Biochemist: The target is an IS110 family transposase from Pedobacter, possibly just one domain of it: MKRWNVILGVDVSKLTLDVSSAFRGIHLQINNNRQGFAFFMKWCKNHRLDLQSTLVVMEHTGGYEHQFCQFCESINVDYLRVSGLEIKNSMGIVRGKTDKDDSYRISKYGEQRVDELIPSPRLNQ

The starting minibinder is: SDEAFARLLESLPLDDESVEDIIELAVAYFFDDDESDEEVEDYRRELRRLAAEASASGENAVLKLRRYLANQ

A model of the two together, with the target as the first chain:
């Protein structure tokens, strides 16, 4: 049985997050704050995403990802931060260059490797 | 998912500044896109009333709202 039934790719910016599941063909843009995280939870509920079998995959951004990582920890959702180089090498290059396209590419990276991914350590351990 | 929302509310400071933040989080989480502006504003007003009542009685308004929202 797969450890993760849902992979969400997240493109992190200072002010916004773009969240995609390439497999399900869905996307949401939210503010990078608590109100945006409430919208994220509603979106997950509306799409029947099982957060307990979800891995959130995001690119390191030098700190802008920390708020969402802390949120994921607070609700017991696993996440993985990956380097941009690792994503680039995945052969999942998307021709468009938007935050939505980036989140889709990150989702594909995780979906193609679901059996080998290990969640990142919690912040402040 | 309702448990996760409760945990998000717990991340807010227990001071009065958090009252409006909790109200907007509750609106974001509980109301569908097709709900009327009047219904949403009535809900905001009720939550503000509960917070004001708690403050007037010496109770922490944030904790009052957390308990109220956990029962919805």
């Amino acid at each position: 049985m797969k450890r993760w039934n849902v992979i969400l790719g997240v493109d992190v910016s200072k002010l916004t997050l773009d969240v995609s599941s390439a497999f399900r063909g869905i996307h949401l843009q939210i503010n990078n704050n608590r109100q945006g995280f409430a919208f994220f939870m509603k979106w997950c509920k509306n799409h029947r995403l099982d957060l307990q079998s979800t891995l959130v995959v995001m690119e390191h951004t030098g700190g802008y990802e920390h708020q969402f990582c802390q949120f994921c920890e607070s609700i017991n959702v696993d996440y993985l931060r990956v380097s941009g180089l690792e994503i680039k090498n995945s052969m999942g290059i998307v021709r468009g260059k938007t935050d939505k396209d980036d989140s889709y590419r990150i989702s594909k990276y995780g979906e193609q490797r679901v059996d080998e991914l290990i969640p990142s350590p919690r912040l402040n351990q | 998912s309702d448990e996760a929302f409760a945990r998000l509310l717990e991340s807010l400071p227990l001071d009065d500044e958090s009252v409006e933040d909790i109200i907007e989080l509750a609106v974001a989480y509980f109301f569908d896109d097709d709900e009327s502006d009047e219904e949403v504003e009535d809900y905001r007003r009720e939550l503000r009333r509960l917070a004001a009542e708690a403050s007037a009685s010496g109770e922490n308004a944030v904790l009052k709202l957390r308990r109220y929202l956990a029962n919805q």

Structural biologist: All the structures and binding changes here are computed from modelled interfaces, not measured.

Biochemist: The binder's Leu12, in a loop, rests against the target's Arg34. What does p.Leu12Ile do?

Structural biologist: It is predicted to be harmful, so the starting design remains the baseline. The mutant's placement on the target is too uncertain to read contacts from. Branching nearer the backbone may suit this loop poorly, but that is a guess.

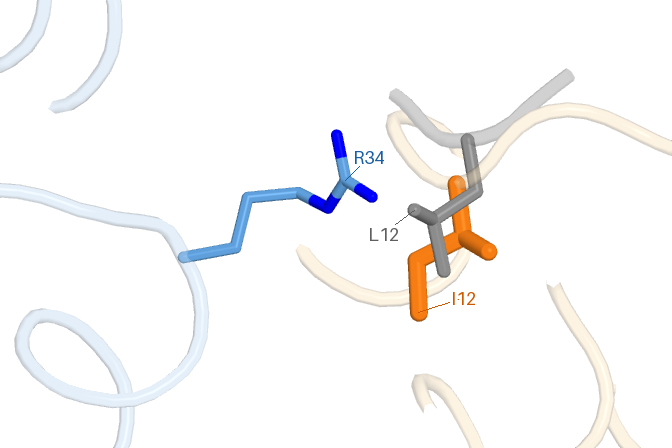
The p.Leu12Ile replacement by target Arg34, with the old side chain gray, the new one orange and target residues blue. The close-ups each come from a single predicted structure, whose polar contacts are dashed; the text goes by what most predictions agree on, which may be fewer bonds.

Biochemist: Asp21, in the binder's second helix, has no consistent contact with the target. What about p.Asp21Glu?

Structural biologist: This is expected to be a stronger binder and becomes the baseline. Glu21 forms a salt bridge with target Arg34. The charge is unchanged, so the extra methylene probably supplies the reach that aspartate lacks.

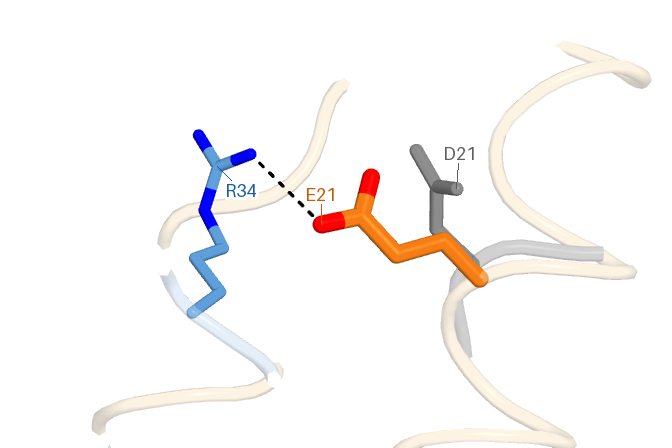
The p.Asp21Glu replacement with target Arg34.

Biochemist: Further along that helix, Ala28 touches target Phe39, and its backbone hydrogen-bonds to target Lys42. How does p.Ala28Ile fare?

Structural biologist: The modelled interface improves greatly, and Ile28 is carried forward. It keeps both interactions and also reaches the target's Gln35 and Ala38. It seems to fit snugly against a stretch of helix that alanine only partly covers.

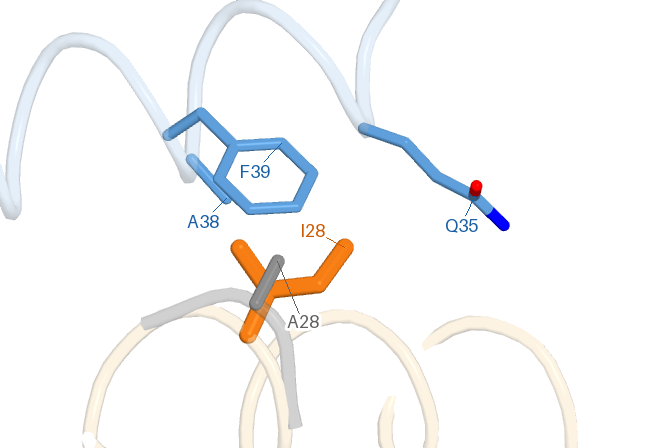
The p.Ala28Ile replacement with target Gln35, Ala38 and Phe39.

Biochemist: With Ile28 lying against Gln35, Ala38 and Phe39, what happens with p.Ile28Met?

Structural biologist: That is a much poorer predicted binder, so isoleucine stays. Methionine retains Gln35, Phe39 and the backbone bond, but misses Ala38. Hydrophobicity alone is evidently not enough, and a long, flexible chain may be awkward to accommodate here.

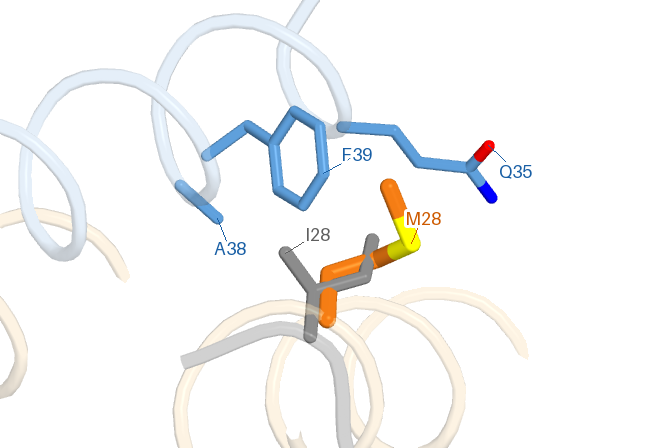
The p.Ile28Met replacement with target Gln35, Ala38 and Phe39.

Biochemist: Glu21 both lies against target Arg34 and pairs with its charge. And p.Glu21Arg?

Structural biologist: The modelled interface deteriorates sharply, and Glu21 is retained. The replacement puts a positive charge close to Arg34, which likely turns attraction into repulsion.

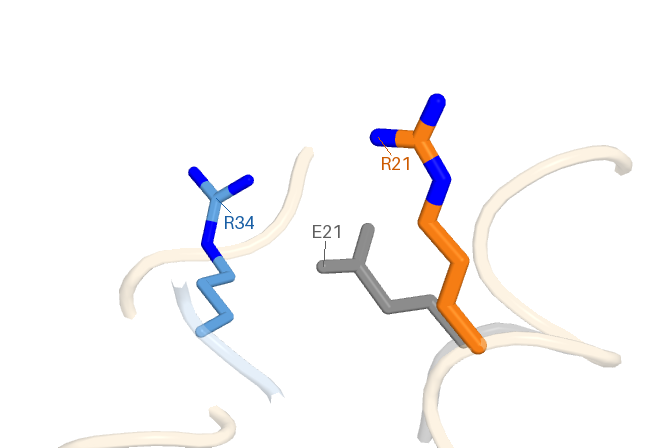
The p.Glu21Arg replacement with target Arg34.

Biochemist: In the binder's first helix, Phe5 sits against target Met41. What comes of p.Phe5Trp?

Structural biologist: It is expected to be a weaker binder and is set aside. Trp5 only grazes Met41. Binder Arg7 gains a hydrogen bond to the backbone of target Ser74, but binder Tyr29 loses touch with target Lys45. The larger ring may sit badly among its present neighbours.

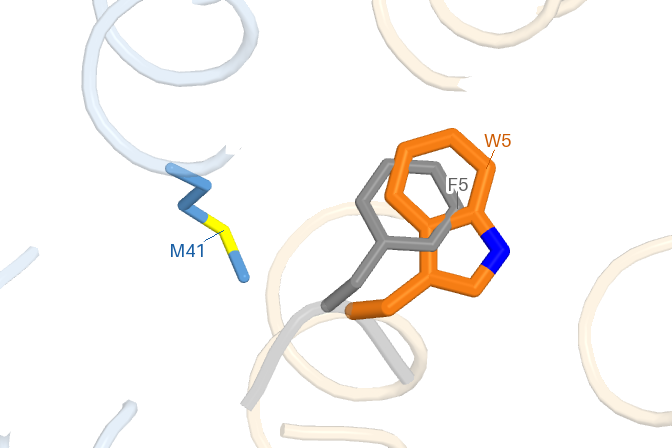
The p.Phe5Trp replacement with target Met41.

Biochemist: Tyr29, in the second helix, lies across the target's Met41, Lys42 and Lys45. What does p.Tyr29Asp give?

Structural biologist: A poorer predicted binder, so tyrosine stays. Asp29 makes only a backbone hydrogen bond to Lys42, and binder Phe5 loses Met41. Binder Asp32 gains a salt bridge with Lys42, but this apparently cannot make up for a ring covering the methionine and the lysines' hydrocarbon stems.

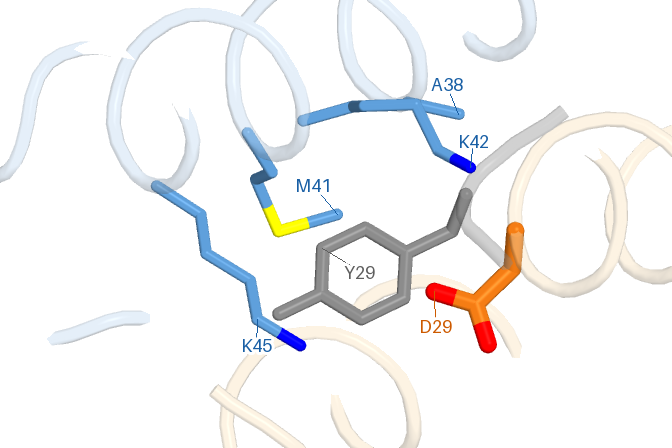
The p.Tyr29Asp replacement with target Ala38, Met41, Lys42 and Lys45.

Biochemist: Arg7, in the first helix, leans on target Ile75. How about p.Arg7Lys?

Structural biologist: That is predicted to be harmless, though without benefit, so the baseline keeps arginine. Lysine leans on Ile75 too, suggesting that either side chain's long stem can serve.

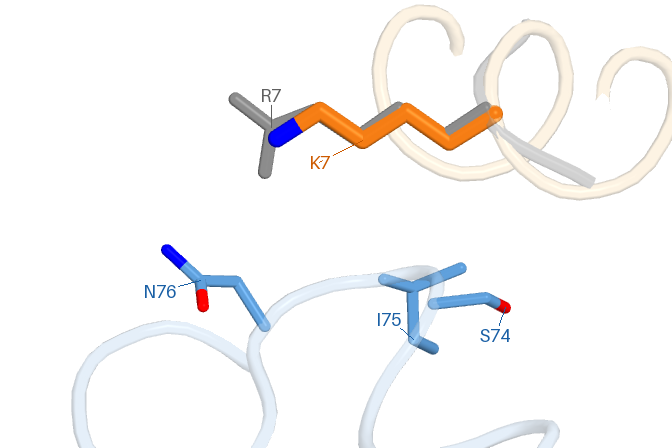
The p.Arg7Lys replacement with target Ser74, Ile75 and Asn76.

Biochemist: Phe31, in a binder loop, meets the target only through a backbone hydrogen bond to Lys42. What is the effect of p.Phe31Leu?

Structural biologist: It is predicted to be helpful, and Leu31 joins the baseline. The backbone bond persists, while binder Leu8 loses contact with target Ala38. These contacts do not explain the gain.

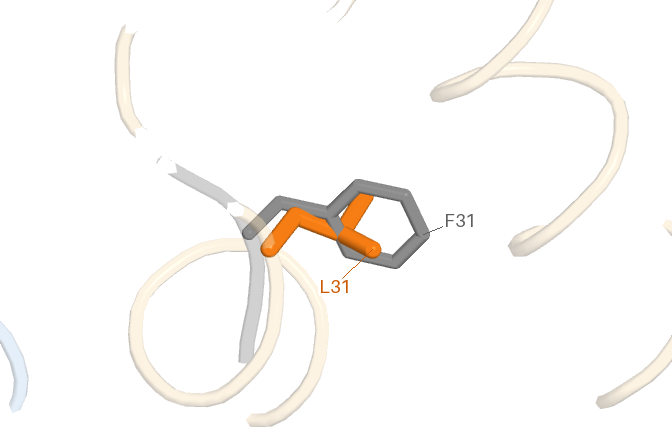
The p.Phe31Leu replacement, with no target residue close enough to be drawn.

Biochemist: Leu8, in the first helix, now touches the target's Arg34, Met41 and Phe71. What about p.Leu8Phe?

Structural biologist: The modelled interface improves, making this the new baseline. Phe8 keeps those partners and adds target Phe37, although binder Tyr29 slips off Lys45. The broader ring probably fills this largely hydrophobic, aromatic patch more fully.

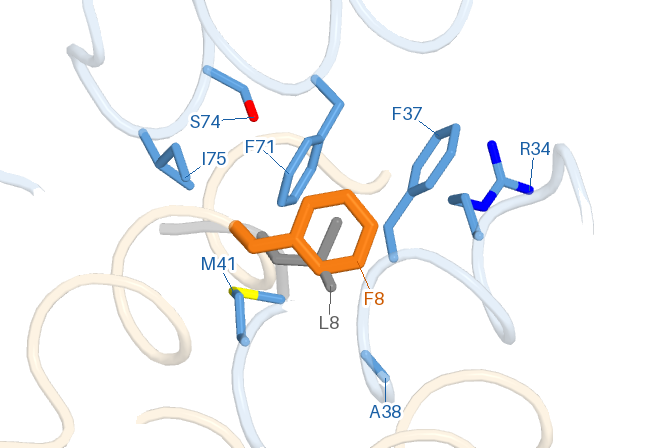
The p.Leu8Phe replacement with target Arg34, Phe37, Ala38, Met41, Phe71, Ser74 and Ile75.

Biochemist: Back at Phe5, which rests on target Met41, how does p.Phe5Met do?

Structural biologist: Predicted binding is essentially unchanged, and Phe5 stays. Methionine also rests on Met41, so this contact does not seem to require an aromatic ring.

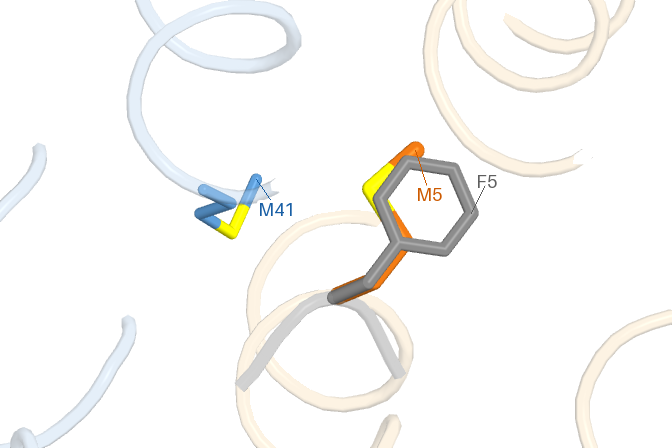
The p.Phe5Met replacement with target Met41.

Biochemist: Glu21 still has its salt bridge to target Arg34. What happens with p.Glu21Gln?

Structural biologist: It is a comparable predicted binder, and the baseline keeps glutamate. Gln21 hydrogen-bonds to Arg34, while binder Leu25 loses contact with target Gln35. Considering aspartate and arginine too, I infer that this position needs enough reach and a group that accepts a hydrogen bond, with negative charge optional.

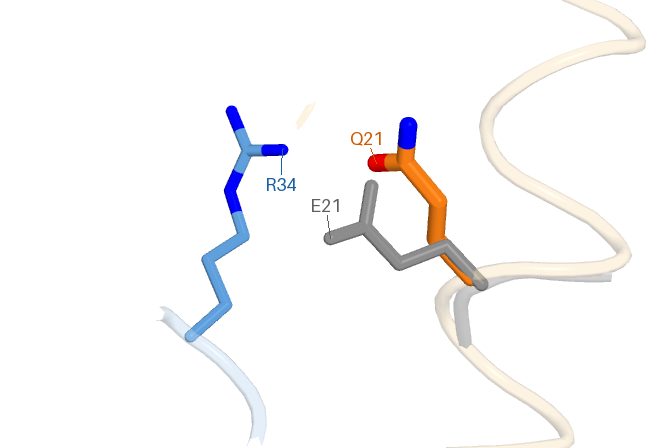
The p.Glu21Gln replacement with target Arg34.

Biochemist: Ser11, in the first helix, just brushes target Ser74. And p.Ser11Asp?

Structural biologist: The modelled interface is about as good as before, so Ser11 remains. Asp11 hydrogen-bonds to Ser74, and binder Tyr29 regains Lys45. The new bond may only repay the cost of drawing water away from polar groups.

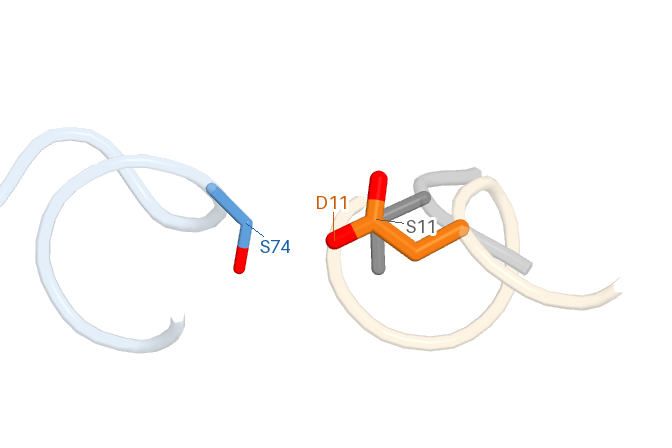
The p.Ser11Asp replacement with target Ser74.

Biochemist: The binder's Arg45, in its third helix, makes no lasting contact with the target. What does p.Arg45Asp do?

Structural biologist: It is predicted to be neutral and is not adopted. Aspartate makes no lasting contact either, so the charge reversal probably lies too far from the interface to matter.

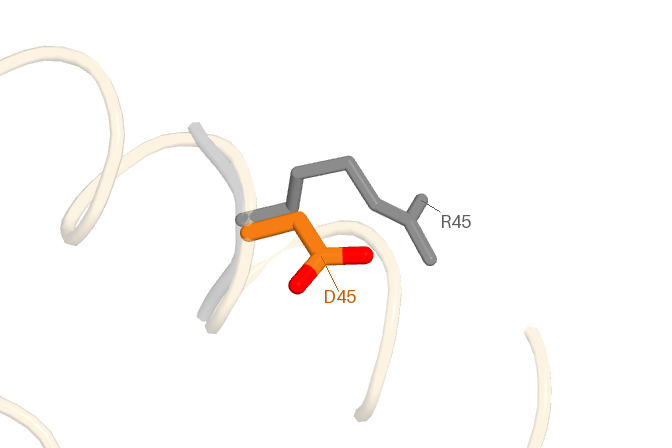
The p.Arg45Asp replacement, with no target residue close enough to be drawn.

Biochemist: Phe5 still contacts target Met41, but the baseline now carries Phe8 and Leu31. How does p.Phe5Trp fare in this setting?

Structural biologist: Here it is predicted to be harmless, with no gain, so Phe5 stays. Trp5 now sits properly against Met41, and binder Arg7 reaches target Asn76. However, Phe8 loses Phe37, and Glu21 no longer lies snugly against Arg34. Tryptophan's effect seems to depend on its surroundings, though neither intervening replacement can be singled out.

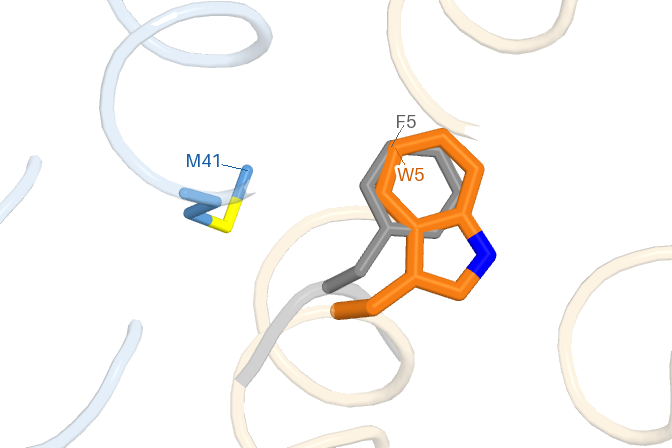
The p.Phe5Trp replacement with target Met41.

Biochemist: Ile28 covers the target's Gln35, Ala38 and Phe39, with its backbone bonded to Lys42. What about p.Ile28Ser?

Structural biologist: It is expected to bind about equally well, and Ile28 is retained. Serine keeps Phe39 and the backbone bond, and hydrogen-bonds to Gln35. Elsewhere, binder Ala4 gains target Met41 and Phe8 loses Phe37. Serine misses Ala38 just as methionine does, so that loss alone is unlikely to explain methionine's penalty. A compact side chain that engages Gln35 may be what counts, although serine is assessed on a later baseline.

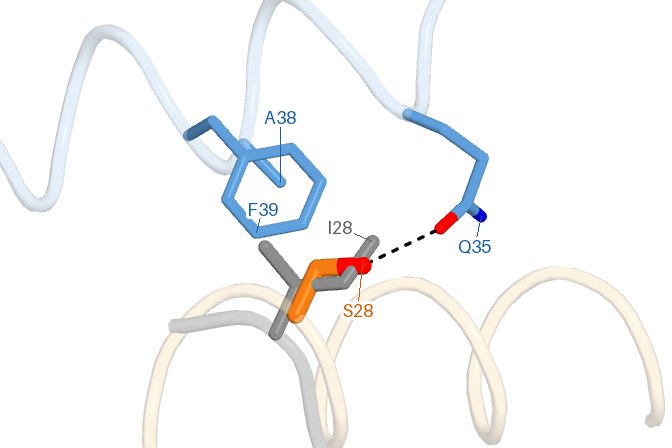
The p.Ile28Ser replacement with target Gln35, Ala38 and Phe39.

Biochemist: Which design comes out best overall?

Structural biologist: The one carrying p.Leu8Phe + p.Asp21Glu + p.Ala28Ile + p.Phe31Leu. It is expected to be a much stronger binder than the starting design, and its interface is modelled with confidence. Its sequence is: SDEAFARFLESLPLDDESVEEIIELAVIYFLDDDESDEEVEDYRRELRRLAAEASASGENAVLKLRRYLANQ

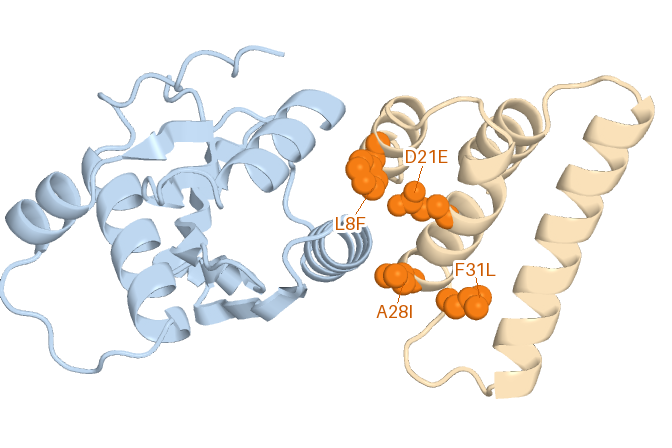
The whole final complex, with the target pale blue, the binder pale orange and side chains that differ from the start as orange spheres.

Biochemist: So what does this target want from a binder?

Structural biologist: The predictions favor hydrophobic coverage of the target helix running from Arg34 to Lys45 and of nearby Phe71 and Ile75, supported by polar partners for the basic residues. On the binder, position 8 prefers phenylalanine to leucine against Arg34, Phe37, Met41 and Phe71. Position 28 suits a compact residue that engages Gln35 and Phe39, either isoleucine or serine. Position 21 calls for glutamate or glutamine to reach Arg34.

Tyr29 is worth keeping over Met41 and Lys42, as is Leu12 beside Arg34. Position 5 accepts phenylalanine or methionine on Met41, and position 7 arginine or lysine on Ile75. Leucine is favored at 31, for unclear reasons. The backbones of residues 28 and 31 bond to Lys42, while binder Asp33 and Asp2 form salt bridges with Lys42 and Lys45 respectively, though neither aspartate is tested by replacement.

The predictions argue most strongly against arginine at 21 and methionine at 28. They also disfavor aspartate at 29 and, with an uncertain structure, isoleucine at 12, while tryptophan at 5 is neutral at best.